# Design review: an antibody Fv against the TipA MerR-type domain

Target, the MerR-type helix-turn-helix domain of the *Streptomyces coelicolor* transcriptional activator TipA: MSYSVGQVAGFAGVTVRTLHHYDDIGLLVPSERSHAGHRRYSDADLDRLQQILFYRELGFPLDEVAALLDD

Starting Fv: VH: EVQLVESGGGLVQPGRSLRLSCTASGFTFSSADMSWVRQAPGKGLEWVAEILSESDDGHTEYAESVKGRFTISRDDSKSIVYLQMNSLRTEDTALYYCTRNKVTRSGSSSYYPDAMDVWGKGTTVTVSS VL: DIQMTQSPSSVSASVGDRVTITCRASQSVDSFLNWYQQKPGKAPKLLIYAASNLHSGVPSRFSGSGSGTDFTLTISSLQPEDFASYFCQQVEFMPLTFGGGTKVEME

Here is the predicted structure of the unmutated complex.
Amino acid sequence: MSYSVGQVAGFAGVTVRTLHHYDDIGLLVPSERSHAGHRRYSDADLDRLQQILFYRELGFPLDEVAALLDD
Amino acid sequence: EVQLVESGGGLVQPGRSLRLSCTASGFTFSSADMSWVRQAPGKGLEWVAEILSESDDGHTEYAESVKGRFTISRDDSKSIVYLQMNSLRTEDTALYYCTRNKVTRSGSSSYYPDAMDVWGKGTTVTVSS
Amino acid sequence: DIQMTQSPSSVSASVGDRVTITCRASQSVDSFLNWYQQKPGKAPKLLIYAASNLHSGVPSRFSGSGSGTDFTLTISSLQPEDFASYFCQQVEFMPLTFGGGTKVEME
Repeated sequence: MSYSVGQVAGFAGVTVRTLHHYDDIGLLVPSERSHAGHRRYSDADLDRLQQILFYRELGFPLDEVAALLDD
Repeated sequence: EVQLVESGGGLVQPGRSLRLSCTASGFTFSSADMSWVRQAPGKGLEWVAEILSESDDGHTEYAESVKGRFTISRDDSKSIVYLQMNSLRTEDTALYYCTRNKVTRSGSSSYYPDAMDVWGKGTTVTVSS
Repeated sequence: DIQMTQSPSSVSASVGDRVTITCRASQSVDSFLNWYQQKPGKAPKLLIYAASNLHSGVPSRFSGSGSGTDFTLTISSLQPEDFASYFCQQVEFMPLTFGGGTKVEME
């Protein structure tokens, strides 16, 4: 399945601009881009986002979350 | 030169509808994310709705208090954002601002979401019996 | 919803005073926090984005600090034009939420 940034933001309860930031810092990079250049997220990307948000809810800063997930 | 001008406010009875318009000028409207923010008399700010640019598929989000009753839309050819407000309640009484959401990238590779860098003067909606 | 609690709700100050306003989030919002100034009868204006970055044209007497849950706006030397209300806003989580505001008024 391929999801738009708006759909992912809606599922996860975060702003689209937060997802842009996660992409920009390499924490969550969308698996694809549409031919128009729009971000497209896979089911695996959603799984990673849920892991990110789990640690964010516990209060971990983003740089620590990145280290935890990429161990 | 960057301007947002709201219109369409007024006095209405509960249960009725209004449509607000926000006319934008001085920037590339089709690339901008837009929001409505309201302020009840003597109160703080409440985000109401947002609509993203076409690059994010025109995605919309709503505050829970207005979900199902309000609809945000945009017409990029006219540089206008709309807020259709149905089933109005007295608690919807407020000054309604149109805002532009800026995404800013500093010298790092970071974006900083929803810095509302341009505001209109607002249009007043009064809902009373 | 992320609740943003500002304190104090009002402060009386004189020109030249250092004024500190705090904003506390009900859960971490990292650095996704903005500050706005609103003068009576006017629309809000952006002061600070991403917790600590001054928006273009904002005087250097304004500064923002903090991350996570606790944030501070500081006016190092209050000027006559700074008597206004100040609002924080978190922008990591939907819905976007503002603090209740802090009114800075003349002593």

Binder residues are marked HC (heavy chain) or LC (light chain) and numbered sequentially along each chain; unmarked residues are the target's.

The site centred on the helix carrying Arg17, which formed salt bridges with HC Glu50 and HC Asp114. CDR-H2 covered Val5, Val16, His20 and His38. The light chain followed the loop from Gly13 to Thr15 and reached Thr18, His21, Tyr22, Arg56 and Leu62.

Every verdict on binding here rests on a prediction, as does every structure; nothing was measured.

## Variant 1

HC Asp56→Asn changed a residue that touched Val5 and Val16 and hydrogen-bonded to His20. HC Asp57→Glu lengthened a partner of His38, and HC Val103→Asp replaced a residue without lasting contacts.

Computed binding stayed about level, and the starting design remained the current lead. HC Asn56 kept the His20 bond but left Val5, while HC Glu57 added packing against His38. HC Arg105 reached His20 but approached the like-charged Arg39, so gains and losses may have cancelled.

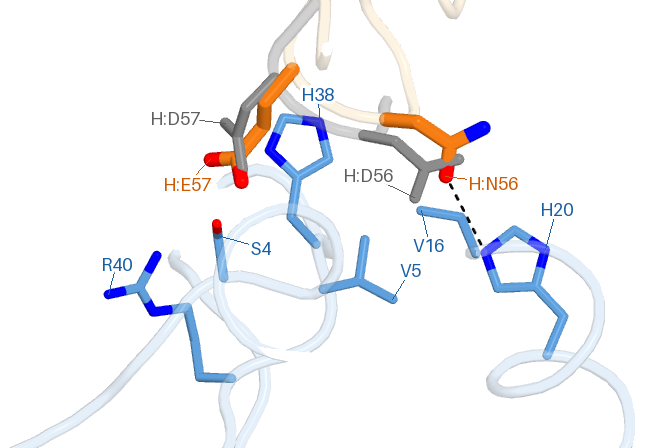
HC Asp56→Asn and HC Asp57→Glu near Val5, His20 and His38, with old side chains gray, new ones orange and target residues blue. The close-ups each come from a single predicted structure, whose polar contacts are dashed; some don't hold up in repeat predictions, and the text doesn't count them.

## Variant 2

HC Asn101→His altered a CDR-H3 residue that had no consistent contact with the target.

The variant outperformed the start in silico and became the current lead. HC His101 lay against Arg17, probably because its ring offered the arginine a broader surface than an amide could. HC Tyr112 also met Arg17, and the HC Ser55 backbone bonded to His38.

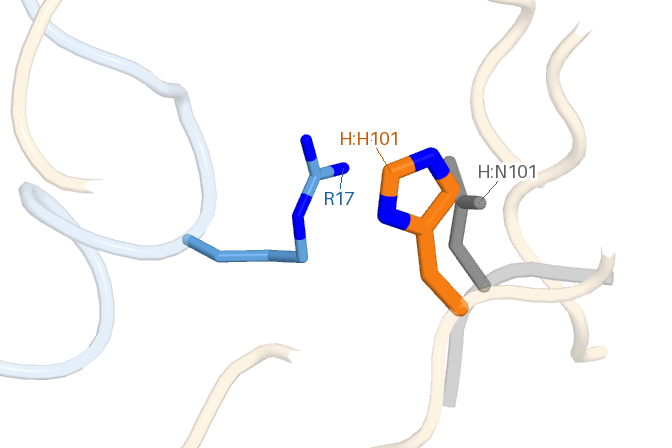
HC Asn101→His beside Arg17.

## Variant 3

HC Ser55→Leu and HC Asp56→Gly replaced residues bonded to His38 and His20, respectively. They came with HC His101→Asp at the Arg17 contact and LC Phe32→Leu against His21 and Leu62.

Computed binding went down, and the mutations were dropped. The Fv docked differently, with HC Leu55 at Tyr22 and Leu53, and LC Leu32 on Val16. Removing several anchors together probably undermined the original arrangement.

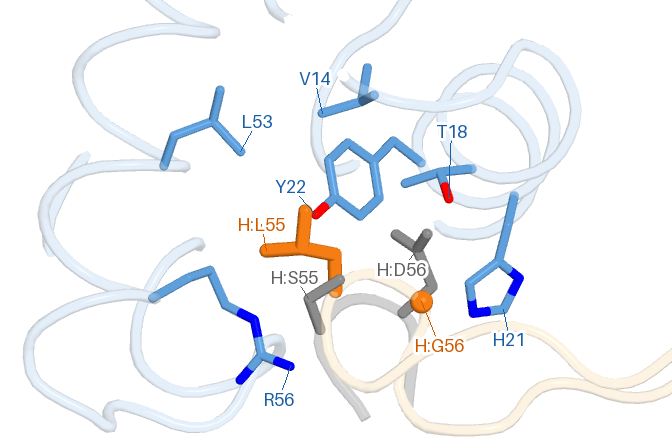
HC Ser55→Leu and HC Asp56→Gly near Thr18, Tyr22 and Leu53, with the old binder laid onto the new pose.

## Variant 4

This variant combined HC Asp56→Phe, HC His59→Gln, HC His101→Gln and HC Ser106→Lys. In that order, the old residues contacted Val5 and His20, bonded to the Gly6 backbone, rested on Arg17 and grazed Asp24.

It underperformed the current lead in silico by a wide margin. The Fv could not be placed reliably, leaving no contacts from which to assign blame.

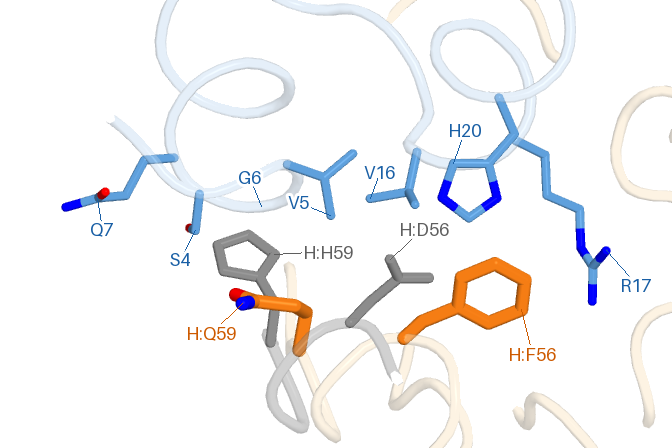
HC Asp56→Phe and HC His59→Gln with Val5, Gly6 and His20.

## Variant 5

HC Asp57→Glu, at His38, was joined by HC Tyr111→Phe, HC Tyr112→Leu and LC Met94→Thr. HC Tyr111 had brushed His21, HC Tyr112 had pressed against Arg17 and His21, and LC Met94 had covered Gly13 through Thr15.

Computed binding went up, and all four mutations entered the current lead. HC Glu57 held His38 and added a salt bridge to Arg40, while HC Leu112 and LC Thr94 packed less than their predecessors. The longer acid's reach plausibly helped, although the same mutation had brought no net gain in variant 1.

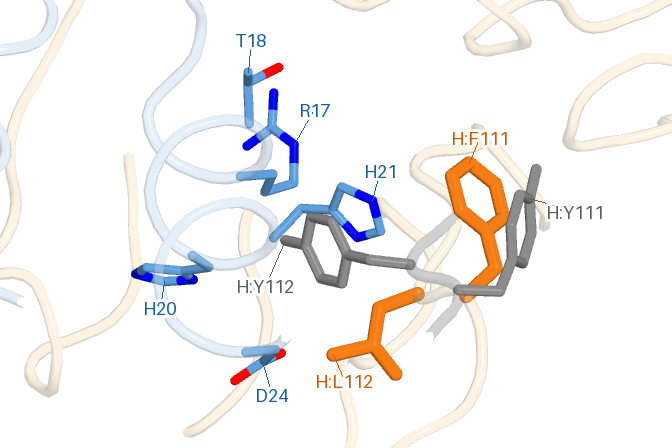
HC Tyr112→Leu and HC Tyr111→Phe near Arg17, His21 and Asp24.

## Variant 6

HC Glu57→Thr changed the partner of His38 and Arg40, and HC Arg105→Tyr an unengaged residue. LC Glu92→Tyr replaced an acid that paired with Arg56 and hydrogen-bonded to Thr15, Thr18 and Tyr22.

A large fall in computed binding ruled the variant out. LC Tyr92 preserved the hydrogen bonds and HC Thr57 still touched His38, but both salt bridges vanished. Their loss was a likely cause, even though LC Asp30 picked up Arg56; HC His101 also left Arg17.

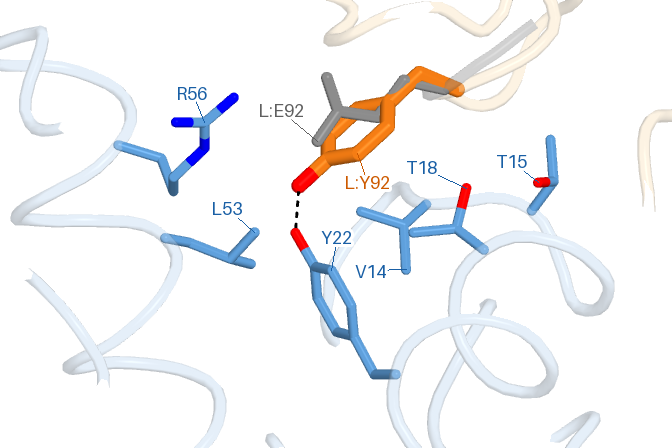
LC Glu92→Tyr among Thr15, Thr18, Tyr22 and Arg56.

## Variant 7

HC His101→Asn reverted the residue against Arg17. LC Phe32→Leu replaced the ring on Thr18, His21 and Leu62, and LC Val91→Ile enlarged a residue whose backbone bonded to Thr15.

In silico, the combination greatly underperformed the current lead. LC Ile91 kept its bond, but HC Asn101 and LC Leu32 only skimmed the target, and HC Asp33 lost a salt bridge to Arg17. Losing both rings probably loosened the fit around the helix.

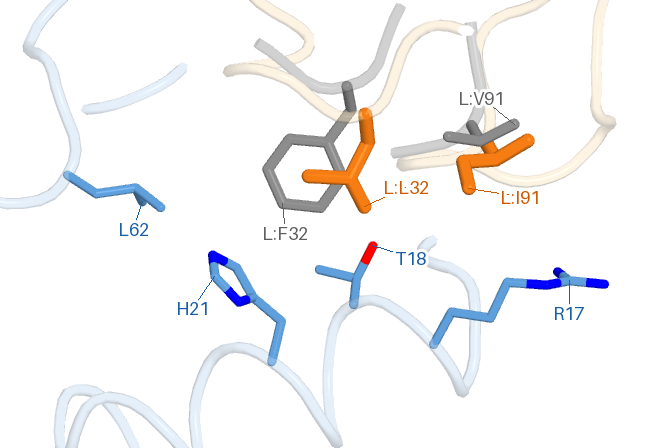
LC Phe32→Leu and LC Val91→Ile near Thr18, His21 and Leu62.

## Variant 8

HC Leu112→Asn put an amide where leucine had lightly touched His21.

Computed binding was essentially unchanged, so leucine stayed. HC Asn112 hydrogen-bonded to Asp24, and HC Arg105 to Arg17 and His20. Such bonds may only have repaid the cost of taking polar groups out of water.

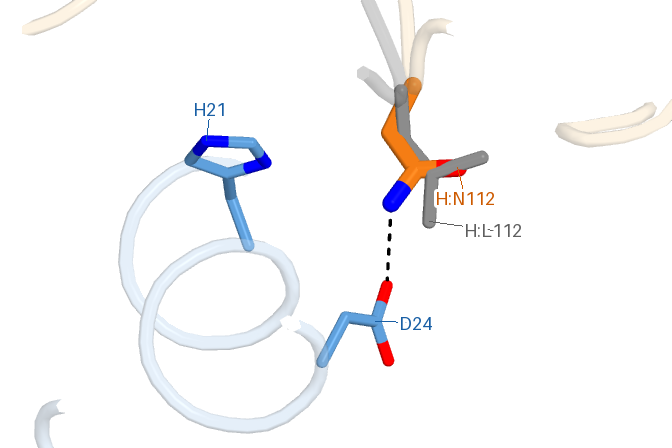
HC Leu112→Asn with His21 and Asp24.

## Variant 9

HC Leu52→Asn exchanged a hydrophobic side chain on Val16 for a polar one.

This raised computed binding and was carried forward. HC Asn52 still rested on Val16, so its own contacts did not explain the gain. The effect may have been indirect: HC His59 and LC Thr94 gained bonds to the backbones of Gly6 and Gly13, although LC Val91 lost its bond to Thr15.

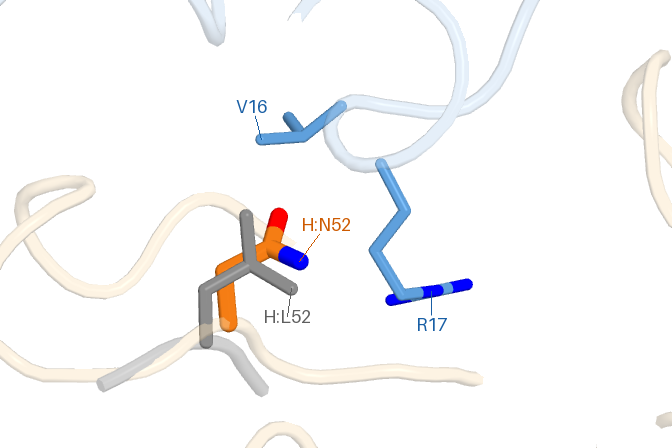
HC Leu52→Asn beside Val16 and Arg17.

## Variant 10

The mutations were HC Ser53→Thr, HC Ser109→Thr, HC Pro113→Ala and LC Ser31→Leu. Of the old residues, only HC Ser109 reached the target, grazing Asp24.

The variant narrowly outperformed the current lead in silico and replaced it. None of the new residues made a lasting contact, but HC Leu112 gained a backbone bond to His21 and packing against Asp24. Removing the adjacent proline may have let the loop settle, though this was not tested alone.

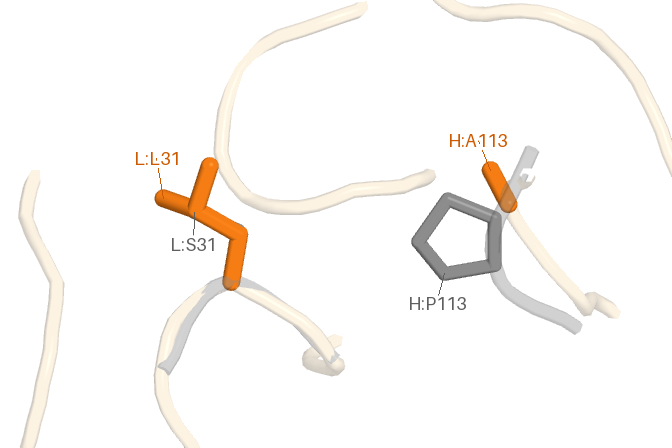
HC Pro113→Ala and LC Ser31→Leu, with no target residue close enough to draw.

## Variant 11

LC Phe32→Tyr added a hydroxyl to the ring lying against Thr18, His21 and Leu62.

Computed binding fell, and phenylalanine was retained. LC Tyr32 hydrogen-bonded to His21 but gave up Thr18 and Leu62, while HC Phe111 and HC Leu112 lost contacts with His21. Accommodating the hydroxyl apparently cost more in packing than the new bond returned.

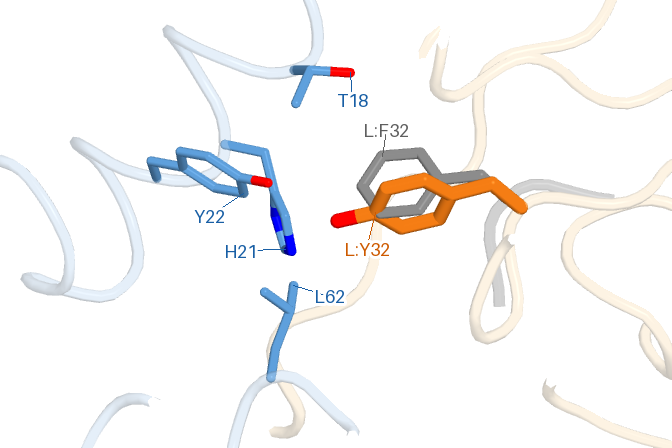
LC Phe32→Tyr among Thr18, His21, Tyr22 and Leu62.

## Variant 12

HC Asn52→Leu restored the original residue at Val16. Alongside came HC Gly107→Ala, at a position without steady contacts, and HC Ser110→Asn, where serine had brushed His21 and Ile25.

Computed binding edged up, making this the current lead. HC Leu52 kept the Val16 contact, and bonds returned between HC Glu54 and His38 and between LC Val91 and Thr15. Since asparagine had beaten leucine in variant 9, the accompanying mutations or the changed background may have been responsible.

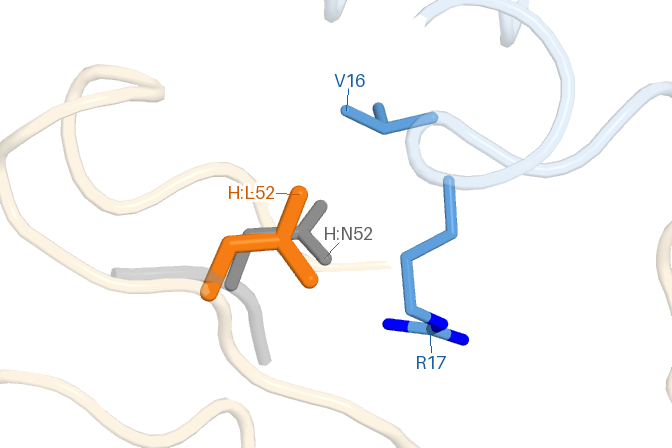
HC Asn52→Leu beside Val16 and Arg17.

## Variant 13

HC Asp33→Trp and HC His101→Gln changed a salt-bridge partner and a packing partner of Arg17. LC Glu92→Trp replaced the acid that held Tyr22 and Arg56.

The variant underperformed badly in silico and was discarded. The pose shifted, with HC Trp33 against Arg17 and His20, HC Gln101 bonded to Arg17, and LC Trp92 across Thr18, His21, Tyr22 and Leu62. The added aromatic surface seemingly could not replace charge pairing with the arginines.

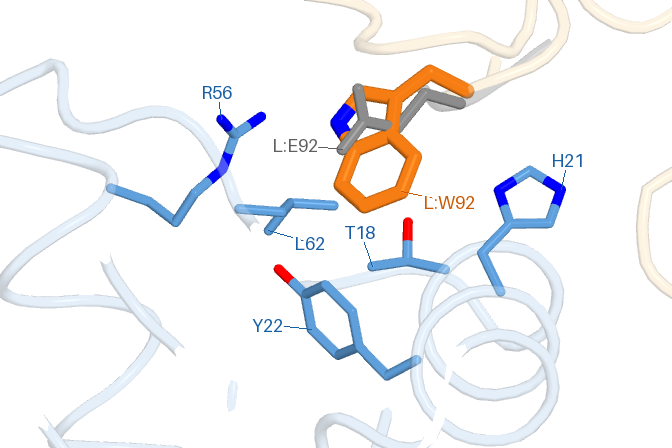
LC Glu92→Trp near Thr18, Tyr22 and Arg56, with the old binder laid onto the new pose.

## Variant 14

LC Val29→Ile enlarged a residue in marginal contact with Arg56.

The variant roughly matched the current lead in silico and was not adopted. Isoleucine touched Arg56 just as faintly, suggesting that its extra carbon found nothing useful to fill.

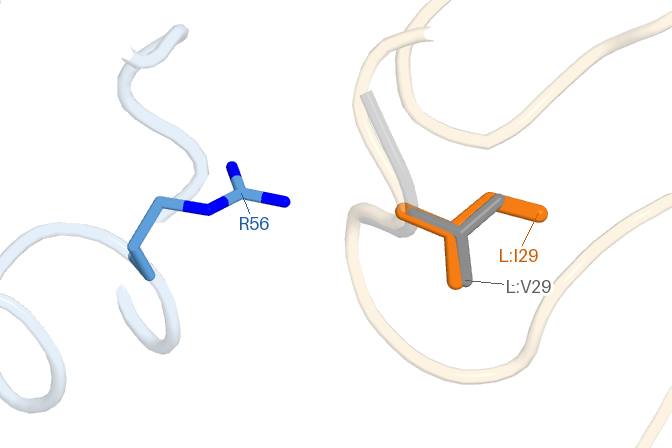
LC Val29→Ile beside Arg56.

## Variant 15

HC His101→Asn, this time alone, replaced the ring resting on Arg17.

Computed binding went down, so histidine stayed. HC Asn101 scarcely reached Arg17, and HC Val103 lost its packing there too. This mirrored variant 2 and supported the inference that histidine helped enclose the arginine.

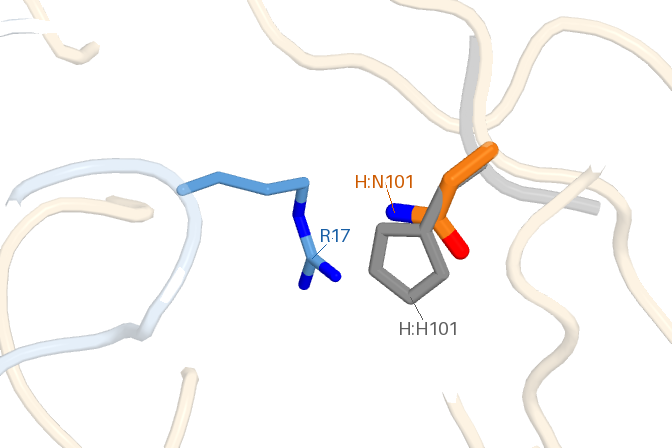
HC His101→Asn beside Arg17.

## Variant 16

HC Asp56→Thr altered the contact with Val5, Val16 and His20. HC Glu57→Asp and HC Arg105→Asn changed residues salt-bridged to Arg40 and Asp24, respectively, and LC Asp30→Arg reversed a charge at Leu62.

Computed binding dropped steeply, and the current lead stood. No dependable pose emerged. Disturbed charge pairing was a plausible cause, but the mutations' effects could not be separated.

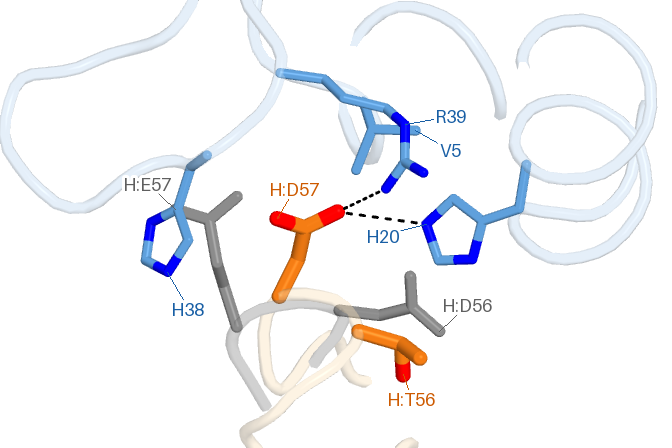
HC Glu57→Asp and HC Asp56→Thr near Val5, His20 and His38, with the old binder laid onto the new pose.

## Variant 17

HC Glu54→Thr and HC Glu57→Tyr replaced acids at His38, the latter also paired with Arg40. HC His101→Asp and HC Val103→Asp put acids at positions that packed against Arg17.

This set heavily underperformed the current lead in silico. HC Asp103 formed a salt bridge to Arg17, but HC Glu50 lost its own and HC Asp101 hardly touched it. The Arg40 bridge and a side-chain bond to His38 also disappeared. Arg17, already well supplied with acids, probably had little use for more.

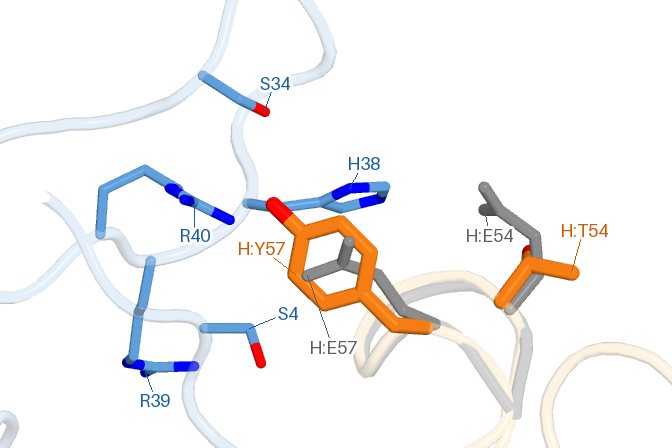
HC Glu57→Tyr and HC Glu54→Thr near Ser4, His38 and Arg40.

## Variant 18

HC Asp56→Val, at Val5, Val16 and His20, accompanied LC Glu92→Trp, LC Phe93→Glu and LC Thr94→Gln. Those light-chain residues had gripped Gly13 through Thr15, with LC Glu92 also holding Thr18, Tyr22 and Arg56.

Computed binding went down sharply, and nothing was kept. The placement was too uncertain to interpret, though rewriting CDR-L3 and a CDR-H2 anchor together may have weakened both sides of the interface.

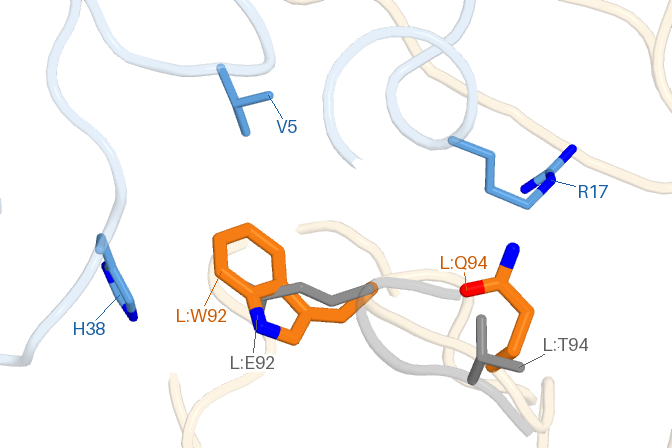
LC Glu92→Trp and LC Thr94→Gln with Val5, Arg17 and His38, the old binder laid onto the new pose.

## The final design and what the target favors

Variant 12 was the best design and far outperformed the start in silico. Its net mutations were HC Ser53→Thr, HC Asp57→Glu, HC Asn101→His, HC Gly107→Ala, HC Ser109→Thr, HC Ser110→Asn, HC Tyr111→Phe, HC Tyr112→Leu, HC Pro113→Ala, LC Ser31→Leu and LC Met94→Thr.

Final Fv: VH: EVQLVESGGGLVQPGRSLRLSCTASGFTFSSADMSWVRQAPGKGLEWVAEILTESDEGHTEYAESVKGRFTISRDDSKSIVYLQMNSLRTEDTALYYCTRHKVTRSASTNFLADAMDVWGKGTTVTVSS VL: DIQMTQSPSSVSASVGDRVTITCRASQSVDLFLNWYQQKPGKAPKLLIYAASNLHSGVPSRFSGSGSGTDFTLTISSLQPEDFASYFCQQVEFTPLTFGGGTKVEME

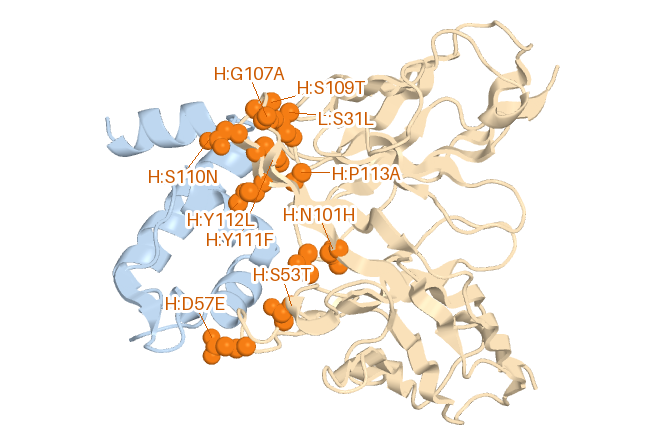
The final complex, with the target pale blue, the binder pale orange and side chains that differ from the start as orange spheres.

The predictions favored acids matched to the target's arginines: HC Asp33, HC Glu50 and HC Asp114 at Arg17, HC Glu57 at Arg40, and LC Glu92 at Arg56. They also favored two rings, each supported by a single-mutation comparison: HC His101 on Arg17, and LC Phe32, without a hydroxyl, on Thr18, His21 and Leu62.

Around that core, the better models kept a small polar side chain at HC 56 for His20, HC Glu54 near His38, and the CDR-L3 backbone bonded to Gly13 and Thr15. HC 52 and HC 112 accepted either leucine or asparagine, and peripheral mutations changed computed binding little.

The predictions argued against aromatics at LC 92, hydrophobic residues at HC 56 and extra acids around Arg17, although those warnings all came from combined mutations. Every variant that replaced a salt-bridging acid with an uncharged residue lost heavily in computed binding, even where it gained packing.